Designing a nanobody against ribosome-binding factor A

The chemical problem at this site was how to cover a few exposed hydrophobic side chains set among many arginines and glutamates. Burying a charge costs it its water, so a binder on such a surface generally has to offer a polar partner in return. The target was ribosome-binding factor A from a Gammaproteobacteria bacterium. All structures and binding outcomes here came from a prediction model, and nothing was measured at the bench.

Target sequence: MAREFHRSDRVGEELQRALSEIIRDKLDDPRFRLVTITEVKLTRDLSHARVFVSTLDDTDHKEVVDALGRATGFMRGELGRRLVIRAVPQLHFEYDETLEQGQRLRSLIDEAVADDRQRADDEAD

Starting nanobody: DVQLVESGGGLVQPGGSLRLSCAASESISRVLMMAWYRQGPGEQRELVAVIYISGSADYADSVKGRFTISRDNAKNMVYLLMSNLRPEDTAVYYCNRVDGDPWGQGTQVTVSS

Here is the predicted structure of the unmutated complex.
């Protein structure tokens, strides 16, 4: 216990940076123009990476994830050229709904504020 | 294969400080994780500190707040600054990539009153 490291979190952060550069610099696909990697979660043995992405344009989320999935071999090759690492993890792309959920919540808050001049506890503010 | 030469060990009193150095024969600038390990008498080699390519670092609980790992990519050097040393820090210290081969000879640190 005293010698346990949470290396998967740190390696995830490093892979996020490297993969973001690869997507920006090496993938020539218009569906990826506004793609952002929001998080990389690795398994504890570092063999598999869940790569969460979002996009700021109207590209179909499933289409973006499927296209990235077809490019995993190329991206793993690029990772191996950029980083000295014992084994490059397998990449599994998923869409990150958090940004859209945050925008939805802000919209709901704006409507509630406009509709009600005080929230249930405005006197405390 | 990267050759690693550790140095800077020695005999020191409890509470003392040492700075270990690790010279690498090839560039470490792309190495994702460099680390210091140690092996006490009759023990298995254990991870002490990791420094990542970004410069972030992680430490074993037993050395947090007392040890600092750093890297100088331009000089192909990794360092371990050890302070407030305790007898239980007595070990041979090794530098390597995480999960790397081969190992250097290590440098002996002995903390004894």
């Amino acid at each position: 216990m005293a010698r346990e490291f949470h290396r998967s979190d740190r390696v995830g952060e490093e892979l996020q940076r490297a993969l973001s550069e690869i997507i920006r610099d090496k993938l020539d696909d218009p569906r990826f123009r506004l793609v952002t990697i929001t998080e990389v979660k690795l398994t504890r043995d570092l063999s598999h990476a869940r790569v969460f992405v979002s996009t700021l344009d109207d590209t179909d989320h499933k289409e973006v994830v499927d296209a990235l999935g077809r490019a995993t071999g190329f991206m793993r090759g690029e990772l191996g050229r950029r980083l000295v690492i014992r084994a490059v993890p397998q990449l599994h792309f998923e869409y990150d709904e958090t940004l859209e959920q945050g925008q939805r919540l802000r919209s709901l808050i704006d409507e509630a504020v406009a509709d009600d001049r005080q929230r249930a506890d405005d006197e405390a503010d | 294969d990267v050759q690693l030469v550790e140095s800077g060990g020695g005999l020191v009193q409890p509470g003392g400080s040492l700075r270990l150095s690790c010279a690498a024969s090839e560039s470490i600038s792309r190495v994702l994780m460099m680390a210091w390990y140690r092996q006490g008498p009759g023990e298995q080699r254990e991870l002490v500190a990791v420094i990542y390519i970004s410069g972030s670092a992680d430490y074993a609980d037993s050395v947090k707040g007392r040890f600092t790992i750093s890297r100088d990519n331009a000089k192909n050097m990794v360092y371990l600054l050890m302070s407030n040393l305790r007898p239980e820090d007595t070990a041979v210290y090794y530098c390597n990539r995480v999960d790397g081969d081969p190992w250097g000879q290590g440098t002996q640190v002995t903390v004894s009153s």

Numbering runs sequentially along each chain, with no antibody scheme. At the start, the nanobody's CDR1 paired backbone to backbone with target Val84, and CDR3 met target Arg86 on the same loop. CDR2 lay against the target's helical Phe5, Arg10 and Glu14. Each round was built on the current lead, the best design up to that point.

1. D99Y replaced a CDR3 aspartate that rested against target Arg86 and made a backbone hydrogen bond to it. Computed binding went down sharply, and the starting design remained the current lead. The variant had no reliable pose to inspect, but a bulky neutral ring was plausibly a poor substitute for a small acid beside arginine.

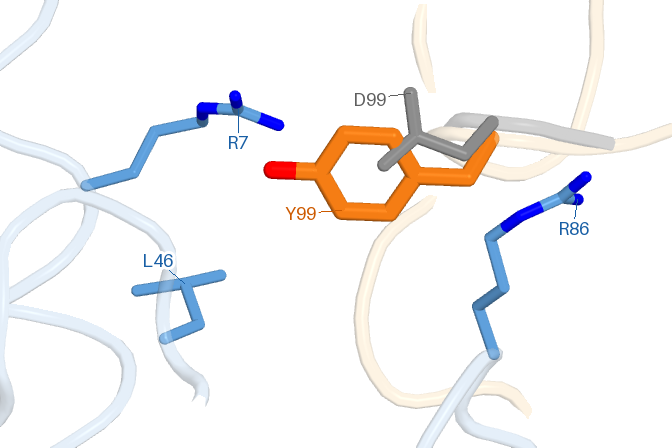
D99Y laid onto the earlier design's pose, with the old side chain gray, the new one orange and target Arg7, Leu46 and Arg86 blue. Throughout, dashed lines are the polar contacts of just the one model drawn; the discussion ignores those that don't recur across predictions.

2. V50I enlarged a CDR2 valine that touched target Phe5. The result was a better predicted binder and became the current lead. Ile50 kept that contact and also reached target Arg7, suggesting that the extra carbon filled spare room. Binder Asp58 and Asp61 gained hydrogen bonds to target His6 and Glu4 respectively, although the latter pairing brought two acids close together.

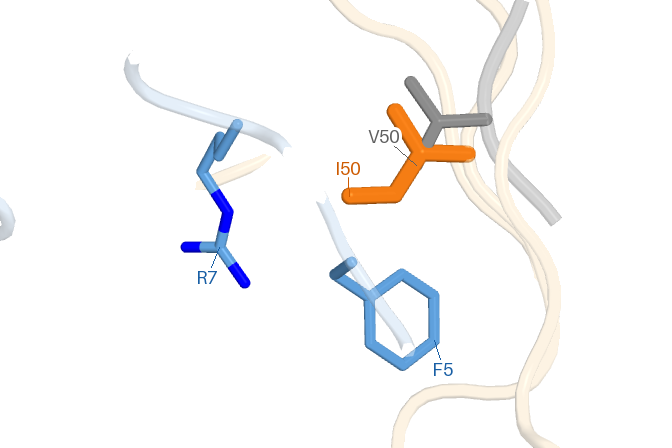
V50I beside target Phe5 and Arg7.

3. M33E changed a CDR1 methionine lying against target Arg7 and Val11, while S54R changed a CDR2 serine hydrogen-bonded to target Glu14. Computed binding went up, and both swaps were carried forward. Glu33 formed a salt bridge with target Arg7, and Arg54 formed one with target Glu14, despite sitting near the target's Arg17. The new charge pairs probably outweighed that repulsion and the hydrogen bonds lost at binder Asp58, Asp61 and Asp99, though neither swap was tested alone.

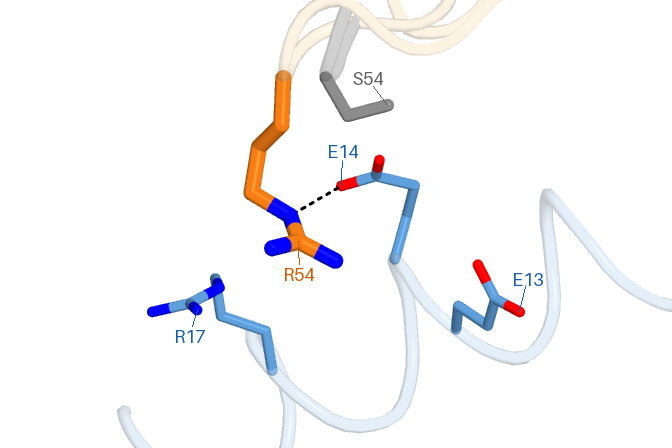
S54R with target Glu13, Glu14 and Arg17.

4. I53F and D58Q both fell in CDR2, where Ile53 touched target Glu14, and Asp58 lay on target Phe5 and Arg10, salt-bridging the latter. This was a poorer predicted binder and was dropped. Phe53 contacted target Leu83 instead, while Gln58 kept the packing without the bridge. Other CDR2 contacts formed, but binder Ala57 lost its backbone hydrogen bond to target Arg10. Either the larger ring or the missing charge could have been responsible.

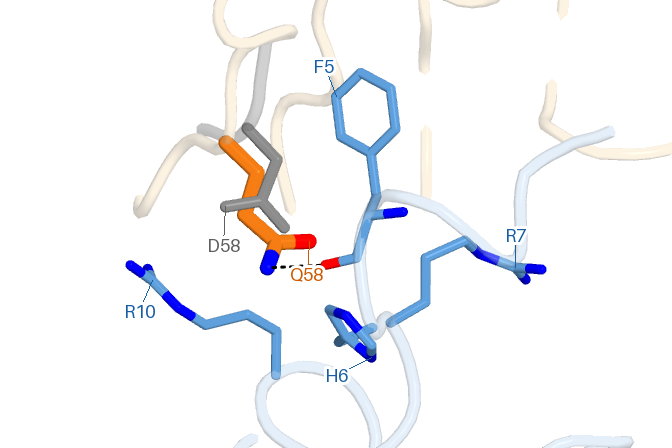
D58Q among target Phe5, His6, Arg7 and Arg10.

5. Y52I and Y59F replaced two CDR2 tyrosines, the first resting on target Arg10 and the second only grazing target Phe5. Computed binding fell a long way, so neither was kept. Ile52 still touched target Arg10 and Phe59 remained peripheral, but binder Asp58 lost its salt bridge. The Tyr52 ring may have supported the arginine's flat guanidinium group in a way that a branched aliphatic chain could not.

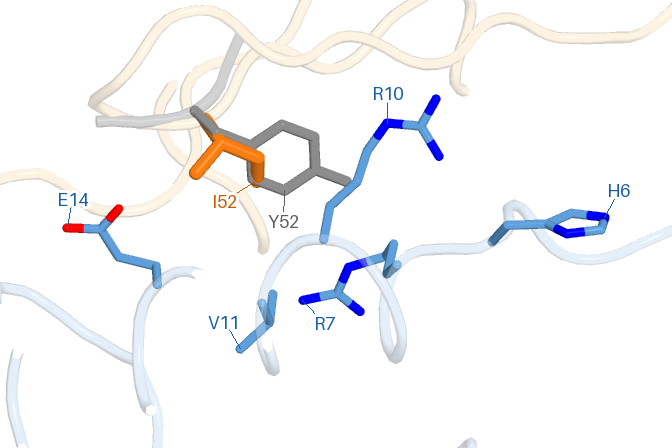
Y52I with target Arg7, Arg10, Val11 and Glu14.

6. R30M, Y52E and Y59H changed the same tyrosines along with CDR1 Arg30, which touched target Arg82 and hydrogen-bonded to the backbones of target Arg81 and Val84. The variant was a far poorer predicted binder and was discarded. It could not be placed with confidence, so it is only a guess that disturbing both loops at once removed too much support.

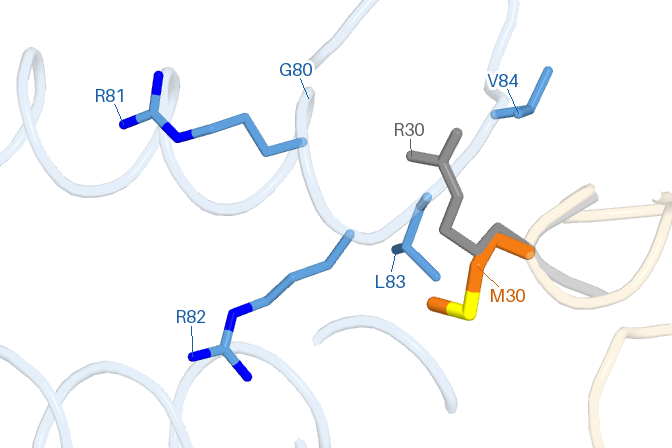
R30M laid onto the earlier design's pose, beside target Gly80 through Val84.

7. V31A and L32I altered CDR1, where Val31 leaned on target Val84 and Leu32 sat among target Val11, Glu14 and Ile85. Computed binding went down, leaving the current lead in place. Ile32 kept the same partners and the backbone pairing, but Ala31 scarcely reached target Val84, and binder Ala57 lost its hydrogen bond. Binder Arg30 and Arg97 now packed against that valine, perhaps an inadequate substitute for a snug aliphatic neighbour.

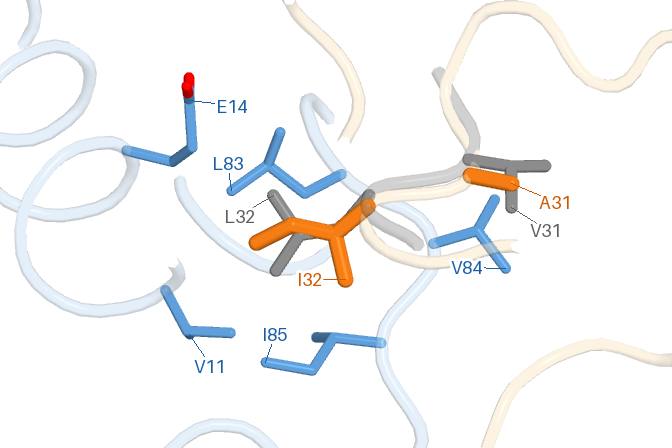
L32I and V31A facing target Val11, Glu14, Val84 and Ile85.

8. A57T enlarged the CDR2 alanine whose backbone hydrogen-bonded to target Arg10. Computed binding was essentially unchanged, and alanine stayed. Thr57 made the same bond, presumably because a main-chain interaction could accommodate either small side chain.

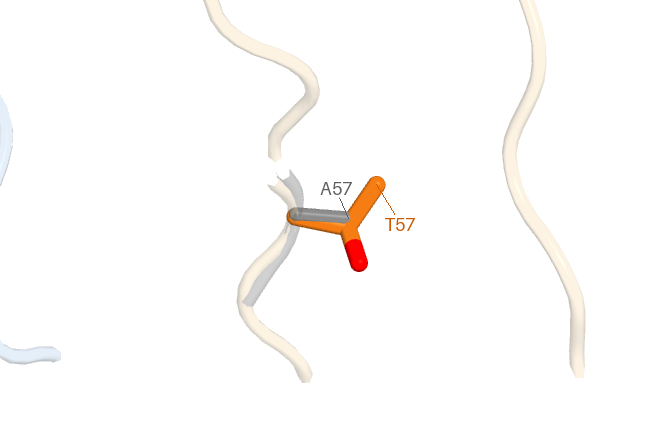
A57T, with no target residue near enough to be drawn.

9. R30G removed the CDR1 side chain that lay along target Arg82 and reached the backbone of target Arg81. This gave a poorer predicted binder, and arginine was retained. Gly30 preserved the backbone pairing with target Val84 but lost both other contacts. The side chain therefore seemed to contribute, although glycine's flexibility may also have loosened the loop.

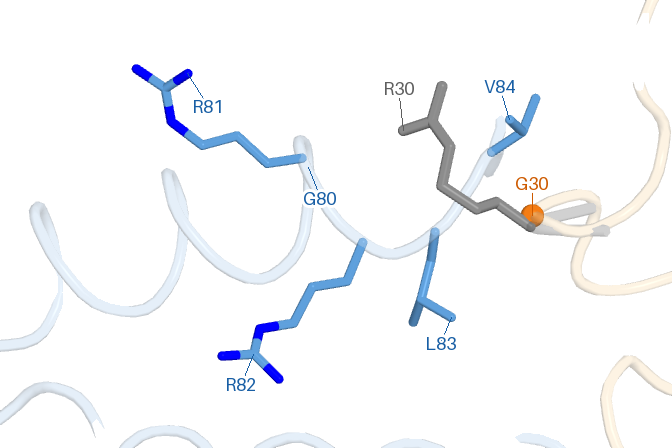
R30G alongside target Gly80 through Val84.

10. D58Q, Y59F and R97F came together. Asp58 had salt-bridged target Arg10, whereas Tyr59 and CDR3 Arg97 only brushed target Phe5 and Val84 respectively. Computed binding stayed about level, and the current lead was kept. Gln58 lost the bridge but held its packing and hydrogen-bonded to the backbone of target Phe5. Phe59 remained marginal, and Phe97 found no stable partner. The bridge thus looked replaceable in this setting, which cast some suspicion on I53F in round 4.

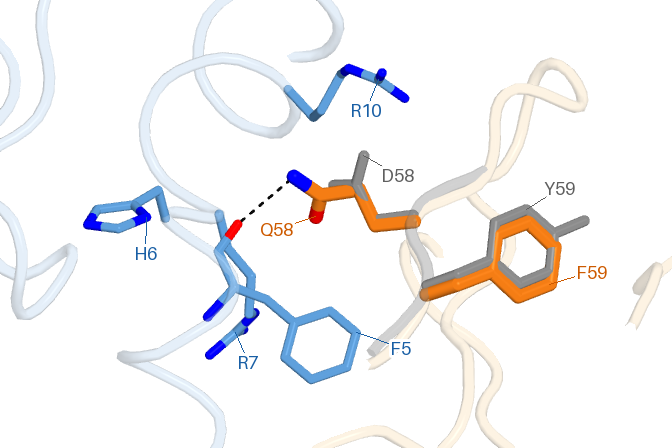
D58Q and Y59F near target Phe5, His6, Arg7 and Arg10.

11. L32W and V98W put tryptophans in place of the leucine among target Val11, Glu14 and Ile85 and a CDR3 valine touching target Arg7. Computed binding dropped steeply, and both were rejected. Trp32 added a contact with target Arg10, and Trp98 lay on target Val84, Ile85 and Arg86. Meanwhile binder Ile53, Ala57 and Asp58 each lost a contact, suggesting that the added bulk unsettled CDR2's fit on the helix.

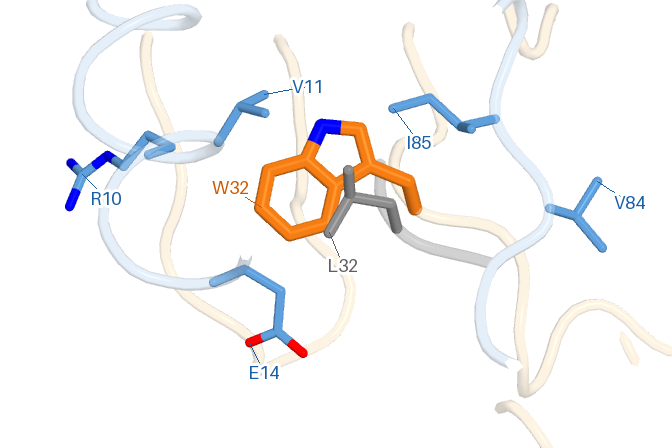
L32W with target Arg10, Val11, Glu14, Val84 and Ile85.

12. R54K and S56T changed the CDR2 arginine bridging to target Glu14 and a serine at the fringe of target Arg10 and Glu14. The pair made a poorer predicted binder and was set aside. Lys54 stayed near the like-charged target Arg17 but formed no salt bridge. Thr56 settled against target Arg10, and binder Ala57 lost its bond there. Lysine may have kept the repulsion without the reach and geometry that let arginine pay for it.

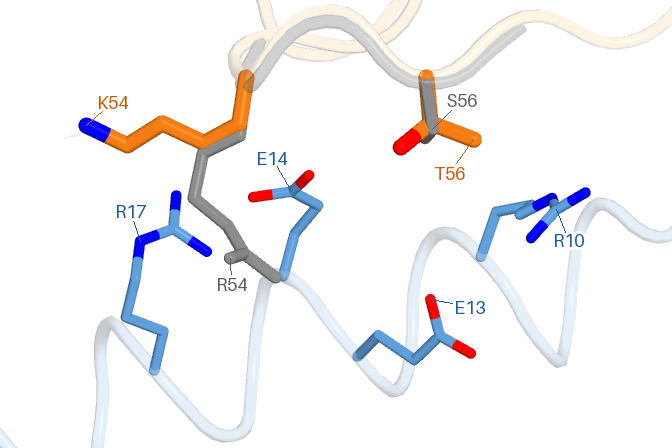
R54K and S56T opposite target Arg10, Glu13, Glu14 and Arg17.

13. D58N and V98Y replaced the aspartate on target Phe5 and Arg10 and the valine on target Arg7. Computed binding went down, and neither swap survived. Tyr98 still touched target Arg7, but Asn58 lost target Arg10 altogether, and binder Ala57's hydrogen bond to it also went. The looser hold on that arginine was a likely cause, though the tyrosine could have contributed.

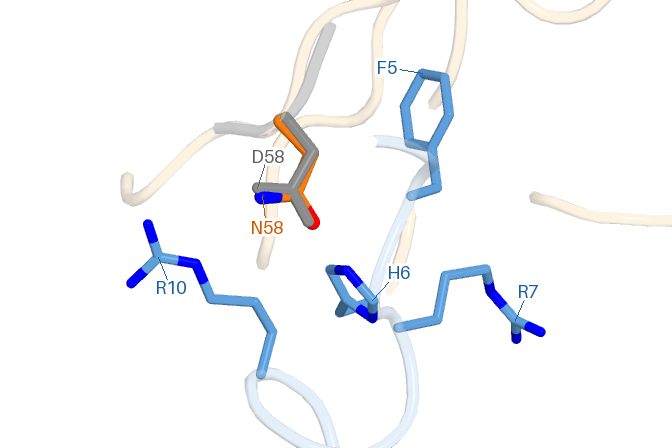
D58N beside target Phe5, His6, Arg7 and Arg10.

14. V31I, Y59S and G100F spanned all three CDRs. Val31 had rested on target Val84, Tyr59 had skimmed target Phe5, and Gly100 had made no consistent contact. This better predicted binder became the current lead. Phe100 spread across target Val84, Ile85 and Arg86, Ile31 stayed on that valine, and Ser59 remained at the margin. Covering the target's partly hydrophobic loop with a ring was the most visible explanation, but the swaps were not separated.

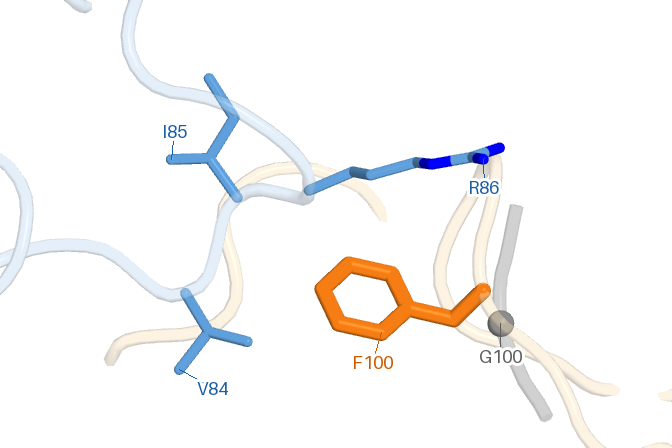
G100F with target Val84, Ile85 and Arg86.

15. A57D, D58E and D99Y changed residues facing the target's arginines. Ala57 by now hardly touched target Arg10, Asp58 salt-bridged it, and Asp99 bridged to target Arg7 while also holding target Arg86. Computed binding went far down, and the current lead stood. No dependable pose emerged. The echo of round 1 made D99Y a suspect, without clearing the other swaps.

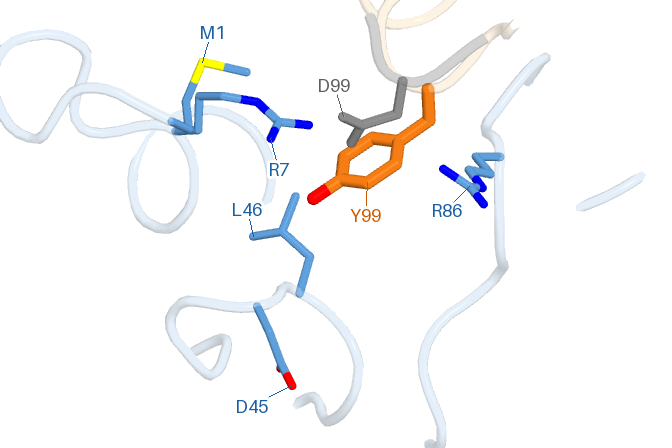
D99Y laid onto the earlier design's pose, near target Met1, Arg7, Asp45, Leu46 and Arg86.

16. L32V shortened the leucine among target Val11, Glu14 and Ile85, and D58L replaced the aspartate that touched target Phe5 and bridged to target Arg10. The outcome was a much poorer predicted binder, which was not kept. Its placement was too uncertain to yield contacts. Valine may have left a gap, while leucine would have offered the arginine no polar partner.

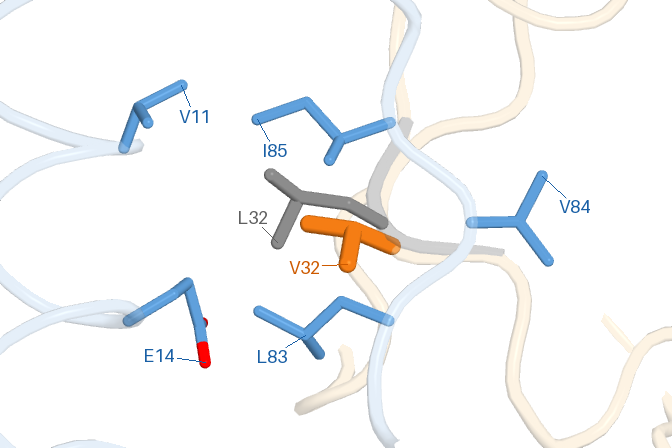
L32V laid onto the earlier design's pose, among target Val11, Glu14, Leu83, Val84 and Ile85.

The best design overall was the one from round 14, carrying V31I, M33E, V50I, S54R, Y59S and G100F. It was a far better predicted binder than the start, with a confidently modelled interface.

Final nanobody: DVQLVESGGGLVQPGGSLRLSCAASESISRILEMAWYRQGPGEQRELVAIIYIRGSADSADSVKGRFTISRDNAKNMVYLLMSNLRPEDTAVYYCNRVDFDPWGQGTQVTVSS

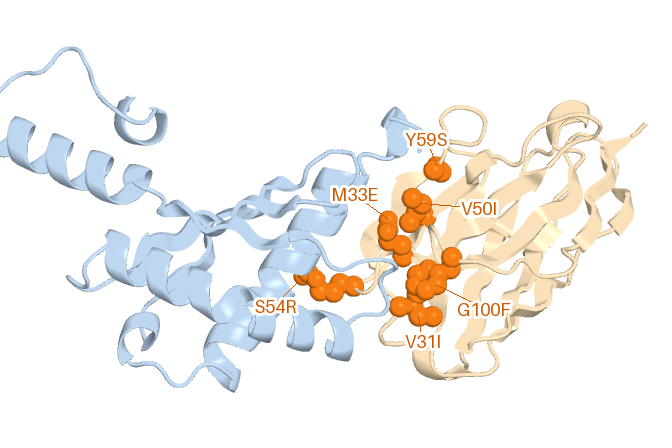
The whole final complex, with the target pale blue, the binder pale orange and side chains that differ from the start as orange spheres.

For this target, the predictions favored well-sized hydrophobic residues surrounded by matched charges. Along the target's Val84 to Arg86 loop, that meant backbone pairing from binder Arg30 and Leu32, valine or isoleucine at position 31, and a phenylalanine at 100. Leu32 also spanned the gap to the target's helix, while isoleucine at 50 fitted against target Phe5 and Arg7, and binder Tyr52 lay on target Arg10. The favored charges were binder Glu33 and Asp99 facing target Arg7, and Arg54 facing target Glu14. Binder position 58 suited aspartate or, in one combination, glutamine, and position 57 tolerated threonine.

The predictions argued most directly against tyrosine at binder position 99 and glycine at 30. They also disfavored combinations that replaced Leu32 or Tyr52, put aromatics at 53 or 98, or used lysine at 54, although no single swap in those could be blamed with certainty.